# Tuning a nanobody against a bacterial plasmid stabilization protein

Target, a bacterial plasmid stabilization protein (possibly one domain of it): MYKVFPHKKAVKYYESLDDKTARRINKAIDAISRNPLEGLHIKRLRGTHGGKYRYAVGDLRIVYRVNSEEKTVLIEAIGPRGDIYK

Starting nanobody: QVQLVESGGGVVQPGRSLRLSCAASGSDFKLLVMGWYRQAPGKQRELVASIDIGSGSTNYADSVKGRFTISRDNSKNTMYLQMNSLKPEDTAVYYCYASVLISKGKKNSLDFDYWGQGTQVTVSS

The predicted pose of the binder on its target:
């Protein structure tokens, strides 16, 4: 499993969620930690977000970077689809 | 959020001792595991020692068993690594590590991992 390190803004957003949504994010983070590079919810980002990945959770996105050699994931942001790429 | 701050690194001769400290601070968190990793130039970061906060169970890399001891101050979120009989091959940047539980209400929680900034240990004559 990958170690999962959070940016402070991702933690802050997580803490703002209702219980149902937080549970869905919990499952998503667990899935990312098991296989951060591939899956139905995972896409590699391009452009100004090159080198990052996103995991889709309904209308929310988890944006992260992966270091495969160290087996670490940095969660950079969690937020609505329309806002998270700004 | 959680911040880890290491201290106690330095330059020492072989056979001497150092004691590293790591203080965890922040709000609304619970420590699950604390530990020390090290990284020598050109090498991957490797586990040195860890302690499970709930059980007290410790784990050590084979290369440090019998020489290094991890411990914790029960009254504070501070962890120590006592490093005895230091060798040149112990030269590295030592990173504090923590696995931390962040709770959302009473029904949801999520594990996150944190690194400190590192402290240099150099063992040379």
């Amino acid at each position: 499993m990958y170690k999962v390190f959070p940016h402070k803004k991702a933690v802050k957003y997580y803490e703002s969620l209702d219980d149902k949504t937080a549970r869905r994010i919990n499952k998503a983070i667990d899935a990312i930690s098991r296989n951060p590079l591939e899956g139905l919810h995972i896409k590699r980002l391009r452009g100004t977000h090159g080198g990052k990945y996103r995991y889709a959770v309904g209308d929310l996105r988890i944006v992260y970077r992966v270091n495969s050699e160290e087996k670490t994931v940095l969660i950079e942001a969690i937020g609505p689809r329309g806002d998270i790429y700004k | 959020q959680v911040q880890l701050v290491e201290s106690g690194g330095g330059v020492v001769q072989p056979g001497r001792s150092l004691r590293l400290s790591c203080a965890a601070s922040g709000s609304d968190f619970k420590l699950l595991v604390m530990g020390w990793y090290r990284q020598a130039p050109g090498k991957q970061r490797e586990l040195v020692a860890s302690i499970d906060i709930g059980s007290g169970s410790t784990n050590y890399a084979d290369s440090v068993k019998g020489r290094f001891t991890i411990s914790r101050d029960n009254s504070k979120n501070t962890m120590y690594l006592q490093m005895n009989s230091l060798k040149p091959e112990d030269t590295a940047v030592y990173y504090c590590y923590a696995s931390v539980l962040i709770s959302k209400g009473k029904k949801n929680s999520l594990d996150f991992d944190y690194w400190g900034q590192g402290t240099q240990v150099t063992v040379s004559s």

The site spans the target's strand from K3 to P6, a helical surface including K8, V11, Y14, E15, D19, A22, R23, N26 and I29, and loop residues such as L17 and E69. The nanobody engages it mainly through CDR3, with help from framework residues Q1, Y37, Q44 and W115. Numbering is sequential along each chain, with no antibody scheme applied.

All structures and outcomes here are computed, and none has been measured. Each mutation is made in the nanobody's CDR3, on the best design so far, and is judged against that design.

## 1. Y97->F

What happens when the nanobody's Y97 loses its hydroxyl?

Result: The variant is predicted to bind worse and is dropped. Y97 rests against the target's K3, whereas the phenylalanine variant cannot be placed reliably. A polar ring tip may suit the lysine's surroundings.

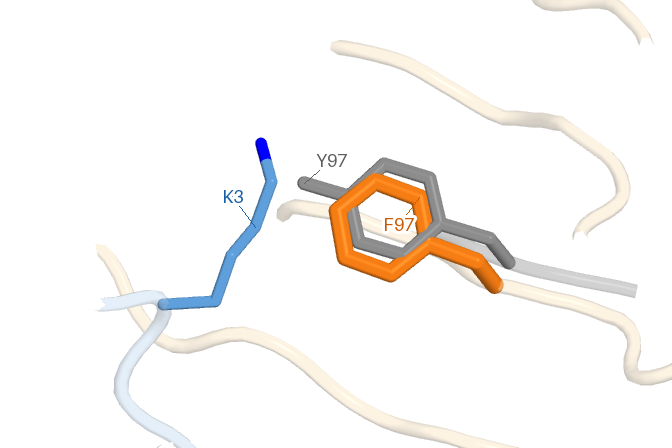
Y97->F beside target K3, with the old side chain gray, the new one orange and target residues blue. These views use one predicted model apiece and draw its polar contacts as dashes; a bond that most other predictions lack is treated as absent in the text.

## 2. F112->M

How does a flexible methionine compare with the ring at 112?

Result: Computed binding goes down, so F112 stays. Its ring lies on the target's V4, P6 and V11, while the variant's placement is uncertain. Greasiness alone seems insufficient for this patch.

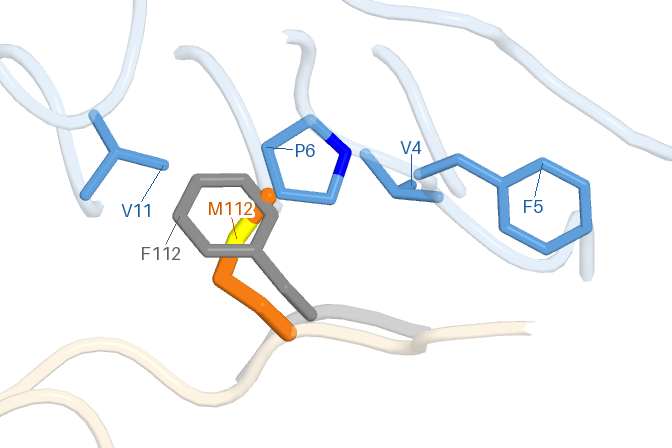
F112->M near target V4, F5, P6 and V11.

## 3. K104->Y

What does trading lysine for tyrosine at 104 do?

Result: This is a poorer predicted binder, and K104 is kept. The lysine lies along the target's Y14, E15 and L17 and hydrogen-bonds to the L17 backbone. Tyrosine yields no dependable complex, perhaps because it lacks a flexible, charged tip.

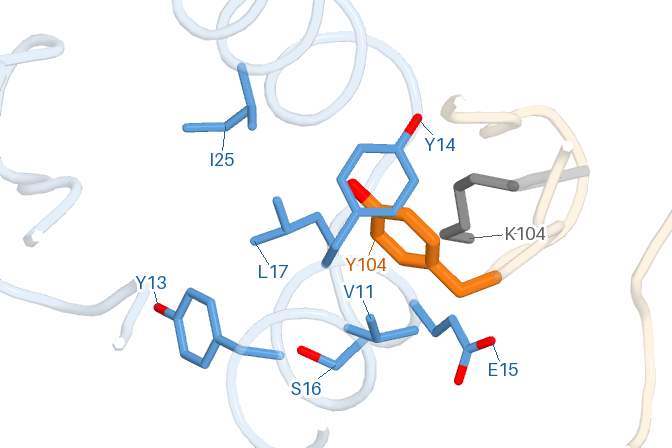
K104->Y overlaid on the earlier pose, near target Y14, E15 and L17.

## 4. I102->D

How does an acid fare in place of I102?

Result: The variant is inferior by the score and is set aside. I102 only grazes the target's V11, Y14 and E15, and with aspartate the binding mode becomes unclear. A negative charge may be unwelcome beside nonpolar surface and a glutamate.

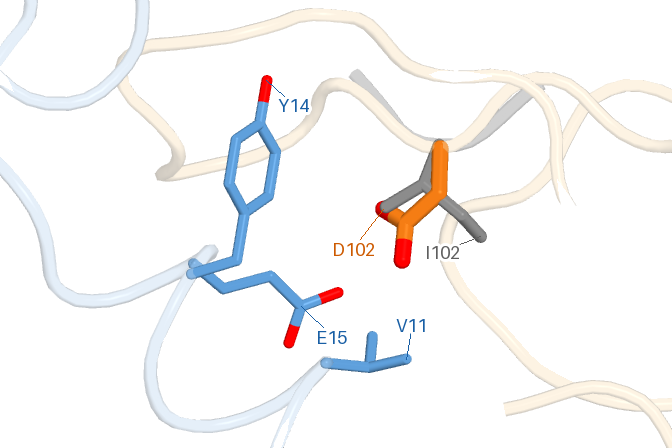
I102->D overlaid on the earlier pose, near target V11, Y14 and E15.

## 5. F112->Y

What if the ring at 112 gains a hydroxyl?

Result: It is predicted to bind worse, so phenylalanine remains. No trustworthy arrangement replaces F112's packing on the target's V4, P6 and V11. That nonpolar patch may offer a hydroxyl neither room nor a partner.

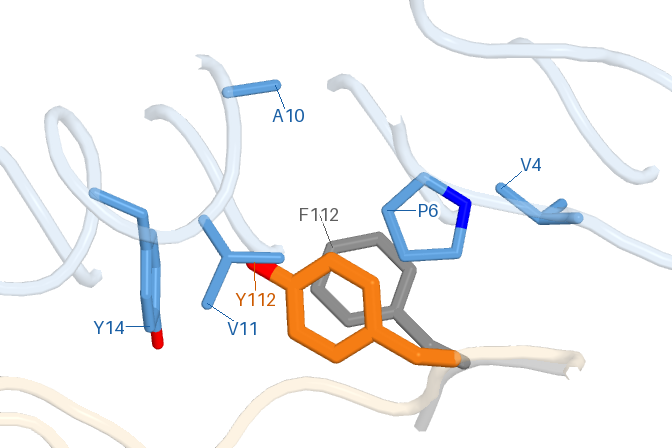
F112->Y overlaid on the earlier pose, near target V4, P6, A10, V11 and Y14.

## 6. Y114->N

What follows from a small amide at 114?

Result: Computed binding falls, and Y114 is retained. The tyrosine leans on the target's P6, while the asparagine variant has no settled position. Aromatic rings stack well on proline, which an amide probably cannot match.

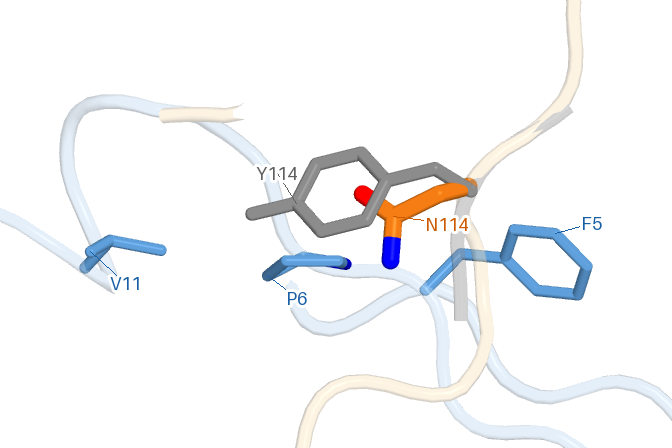
Y114->N overlaid on the earlier pose, near target F5, P6 and V11.

## 7. L110->I

What does swapping L110 for its isomer do?

Result: The variant is predicted to bind far better and becomes the best design so far. Both side chains touch the target's Y14, N26 and I29, so the contacts do not explain the gain. Isoleucine branches closer to the backbone and may fit more snugly or steady the loop.

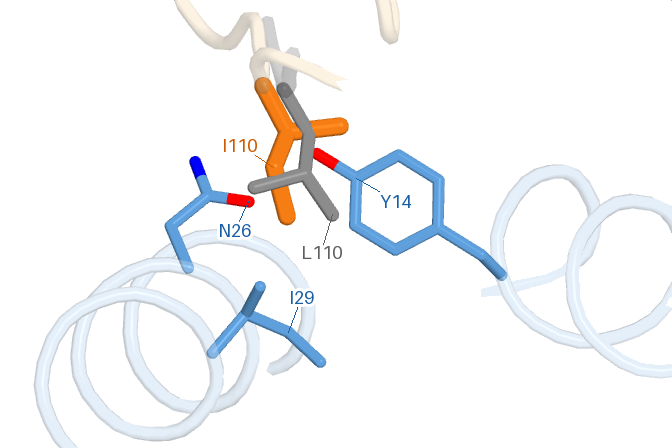
L110->I against target Y14, N26 and I29.

## 8. N108->I

How does a hydrophobic residue compare with asparagine at 108?

Result: It is superior by the score and is carried forward. N108 hydrogen-bonds to the target's D19 backbone and touches A22, whereas I108 packs against D19 and R23. The nanobody's K104 also gains a salt bridge to target D19 and contact with A22, and its F112 reaches target I29. Together these plausibly outweigh the lost hydrogen bond.

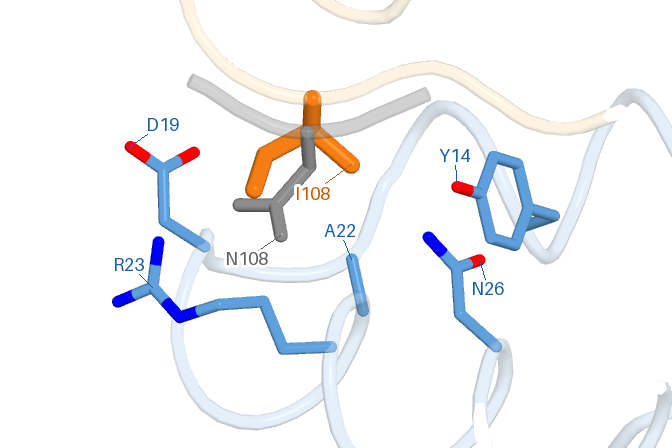
N108->I near target D19, A22 and R23.

## 9. V100->A

What is the effect of trimming V100?

Result: Computed binding drops sharply, so valine stays. V100 has no consistent contact with the target, yet the alanine variant cannot be docked with confidence. Contacts do not account for this; valine may support the shape of CDR3.

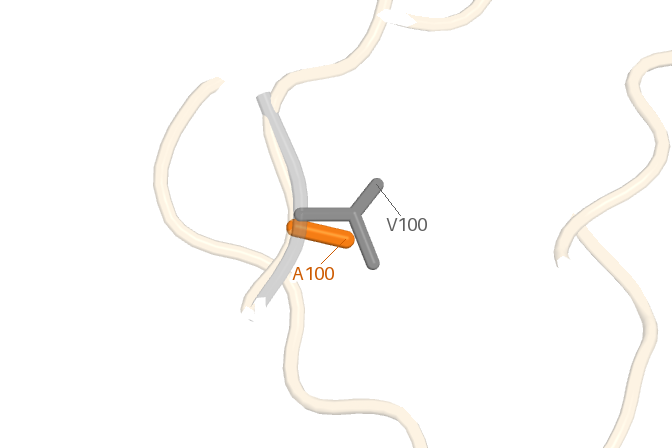
V100->A overlaid on the earlier pose, with no target residue close enough to draw.

## 10. F112->A

What happens with only a methyl group at 112?

Result: This is a much poorer predicted binder and is discarded. F112 now covers the target's V4, P6, V11 and I29, and without it no reliable complex emerges. Alanine presumably leaves that patch bare.

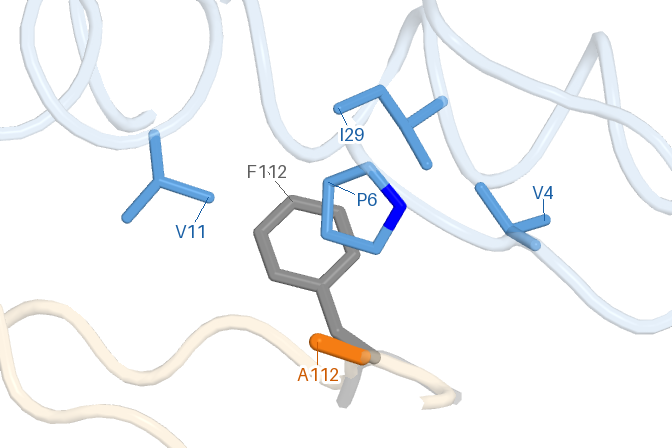
F112->A overlaid on the earlier pose, near target V4, P6, V11 and I29.

## 11. I108->Y

How does an aromatic ring do at 108?

Result: The variant is far inferior by the score, and I108 remains. Isoleucine sits against the target's D19 and R23, while the tyrosine variant's position is doubtful. This spot appears to prefer a compact aliphatic group.

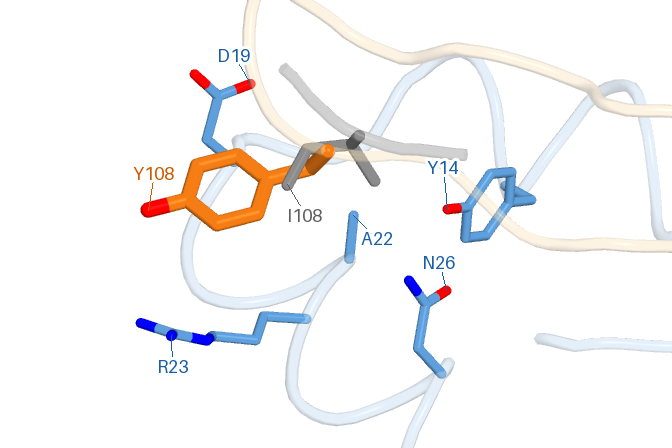
I108->Y near target D19, A22 and R23.

## 12. S109->D

What does a negative charge at 109 do?

Result: It is predicted to bind much worse, so serine is kept. S109 hydrogen-bonds to the target's N26 through its backbone, which aspartate could in principle also do. The variant nevertheless lacks a credible placement, possibly because the larger, charged side chain disturbs the loop.

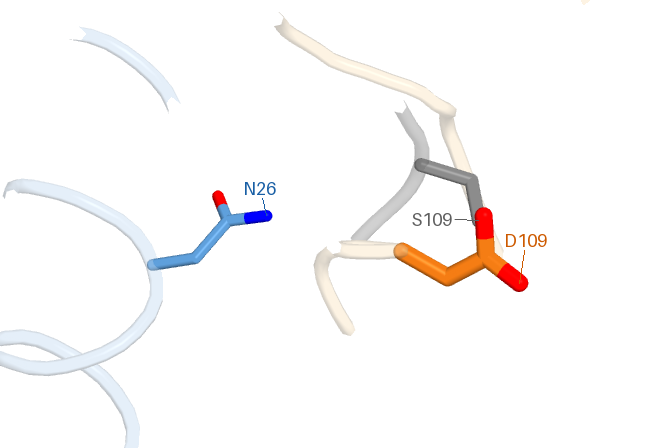
S109->D overlaid on the earlier pose, beside target N26.

## 13. I110->A

What comes of shortening I110 to alanine?

Result: Computed binding goes down steeply, and I110 stays. Alanine still touches the target's Y14 but loses N26 and I29. A new contact between nanobody K104 and target D18 does not compensate, suggesting that 110 must fill the space between these helices.

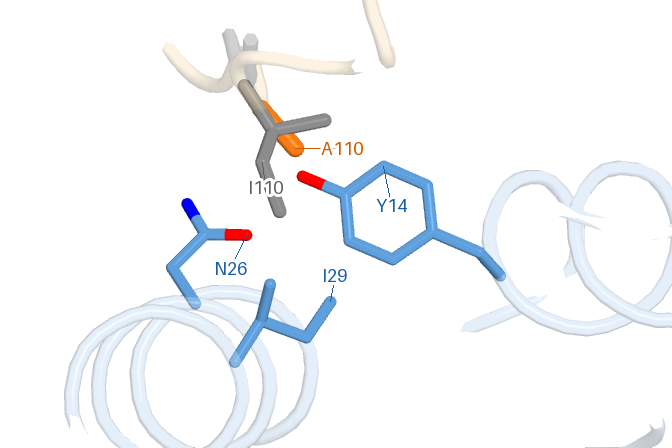
I110->A against target Y14, N26 and I29.

## 14. Y97->R

How does arginine fare at 97?

Result: The variant is a far poorer predicted binder and is dropped. In the best design so far, Y97 hydrogen-bonds to the target's K3 and packs against K3 and F5. Arginine gives no dependable pose and may repel the lysine. Taken with Y97->F, this suggests that both ring and hydroxyl matter.

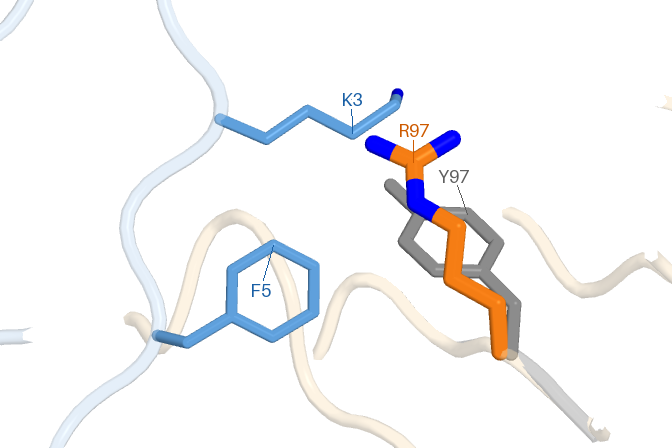
Y97->R overlaid on the earlier pose, near target K3 and F5.

## 15. I110->T

What if 110 keeps its branch but turns polar?

Result: It is predicted to bind far worse, leaving I110 in place. Isoleucine's packing on the target's Y14, N26 and I29 gives way to an uncertain complex. Branching alone seems inadequate without nonpolar bulk.

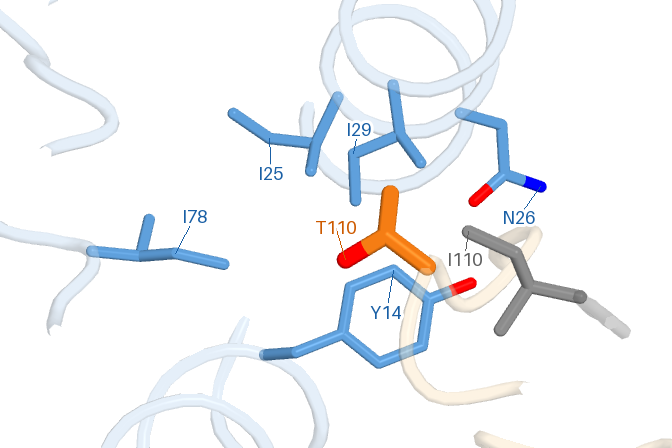
I110->T overlaid on the earlier pose, near target Y14, I25, N26 and I29.

## 16. G105->N

What does adding an amide side chain at 105 do?

Result: Computed binding goes up, and N105 joins the best design so far. Glycine makes no lasting contact, whereas asparagine hydrogen-bonds to the target's D19. This added polar link is the likely source of the gain.

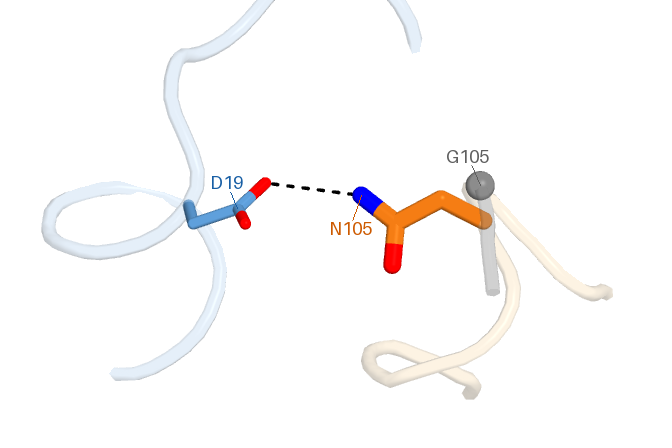
G105->N beside target D19.

## 17. N105->K

How does lysine compare with asparagine at 105?

Result: The variant is inferior by the score, so N105 is retained. The hydrogen bond to the target's D19 disappears, and lysine finds no stable partner despite its complementary charge. A short, well-placed amide seems to count for more here.

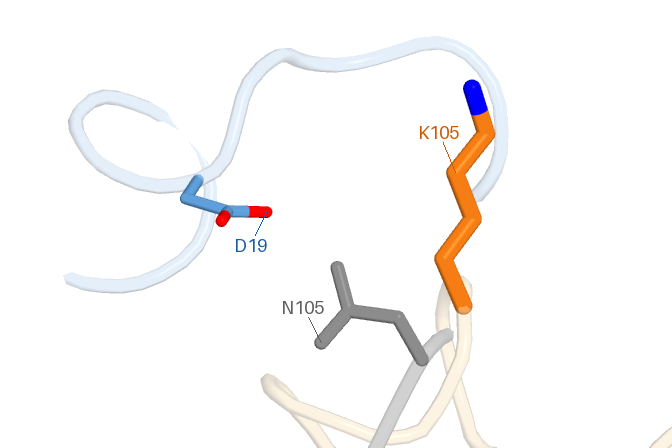
N105->K beside target D19.

## 18. F112->I

What does a branched aliphatic residue do at 112?

Result: It is predicted to bind much worse, and F112 stays. The ring spans the target's V4, P6, V11 and I29, while the isoleucine variant cannot be positioned reliably. With methionine, tyrosine and alanine also scoring lower, the patch appears to favor a flat, wholly nonpolar ring.

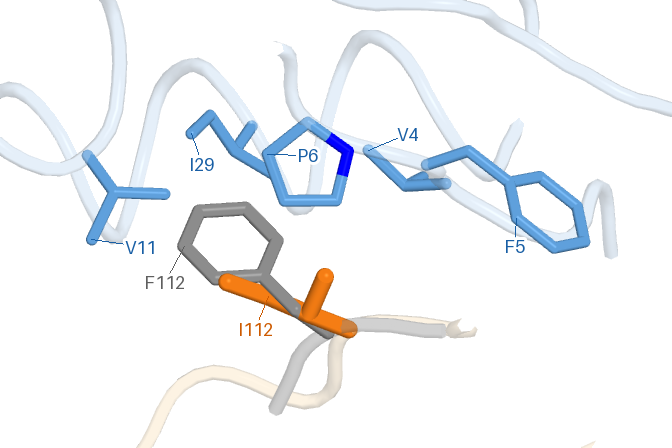
F112->I overlaid on the earlier pose, near target V4, P6, V11 and I29.

## 19. D111->P

What happens when proline replaces D111?

Result: This is a better predicted binder and is adopted. Neither residue touches the target consistently. Elsewhere, nanobody Q1 gains a hydrogen bond to the target's K8 backbone, while nanobody F112 loses contact with target I29. Proline may stiffen the loop between I110 and F112, though removing the charge could also contribute.

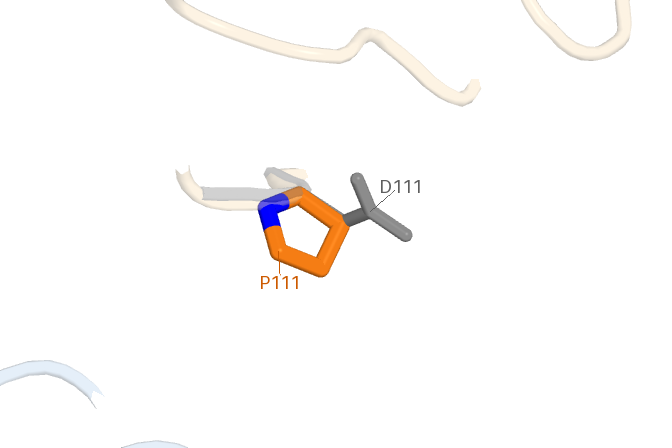
D111->P, with no target residue close enough to draw.

## The best design overall

The final design carries G105->N + N108->I + L110->I + D111->P. It is predicted to bind far better than the starting nanobody, and its interface is modelled with confidence.

Final nanobody: QVQLVESGGGVVQPGRSLRLSCAASGSDFKLLVMGWYRQAPGKQRELVASIDIGSGSTNYADSVKGRFTISRDNSKNTMYLQMNSLKPEDTAVYYCYASVLISKNKKISIPFDYWGQGTQVTVSS

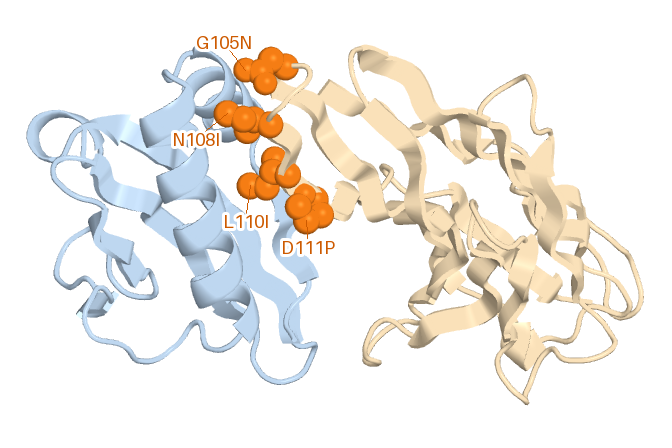
The final complex, with the target pale blue, the nanobody pale orange and side chains that differ from the start as orange spheres.

## What this target wants from a binder

The predictions favor a nonpolar core in CDR3: isoleucine at 110 against the target's Y14, N26 and I29, and phenylalanine at 112 over its V4, P6 and V11. Around the target's D19, they favor lysine at 104 for a salt bridge, asparagine at 105 for a hydrogen bond and isoleucine at 108 for packing.

Along the target's strand, tyrosines are preferred at 97, beside K3 and F5, and at 114, on P6. The nanobody's D113 pairs with the backbone of target V4, and its W115 rests on target F5, though neither is varied here. Valine at 100 and proline at 111 are favored without steady target contact, perhaps for loop shape.

The predictions argue against shrinking 100, 110 or 112, adding polarity at 110 or 112, and replacing the tyrosines at 97 and 114. They also disfavor aspartate at 102 or 109, tyrosine at 104 or 108, and lysine at 105.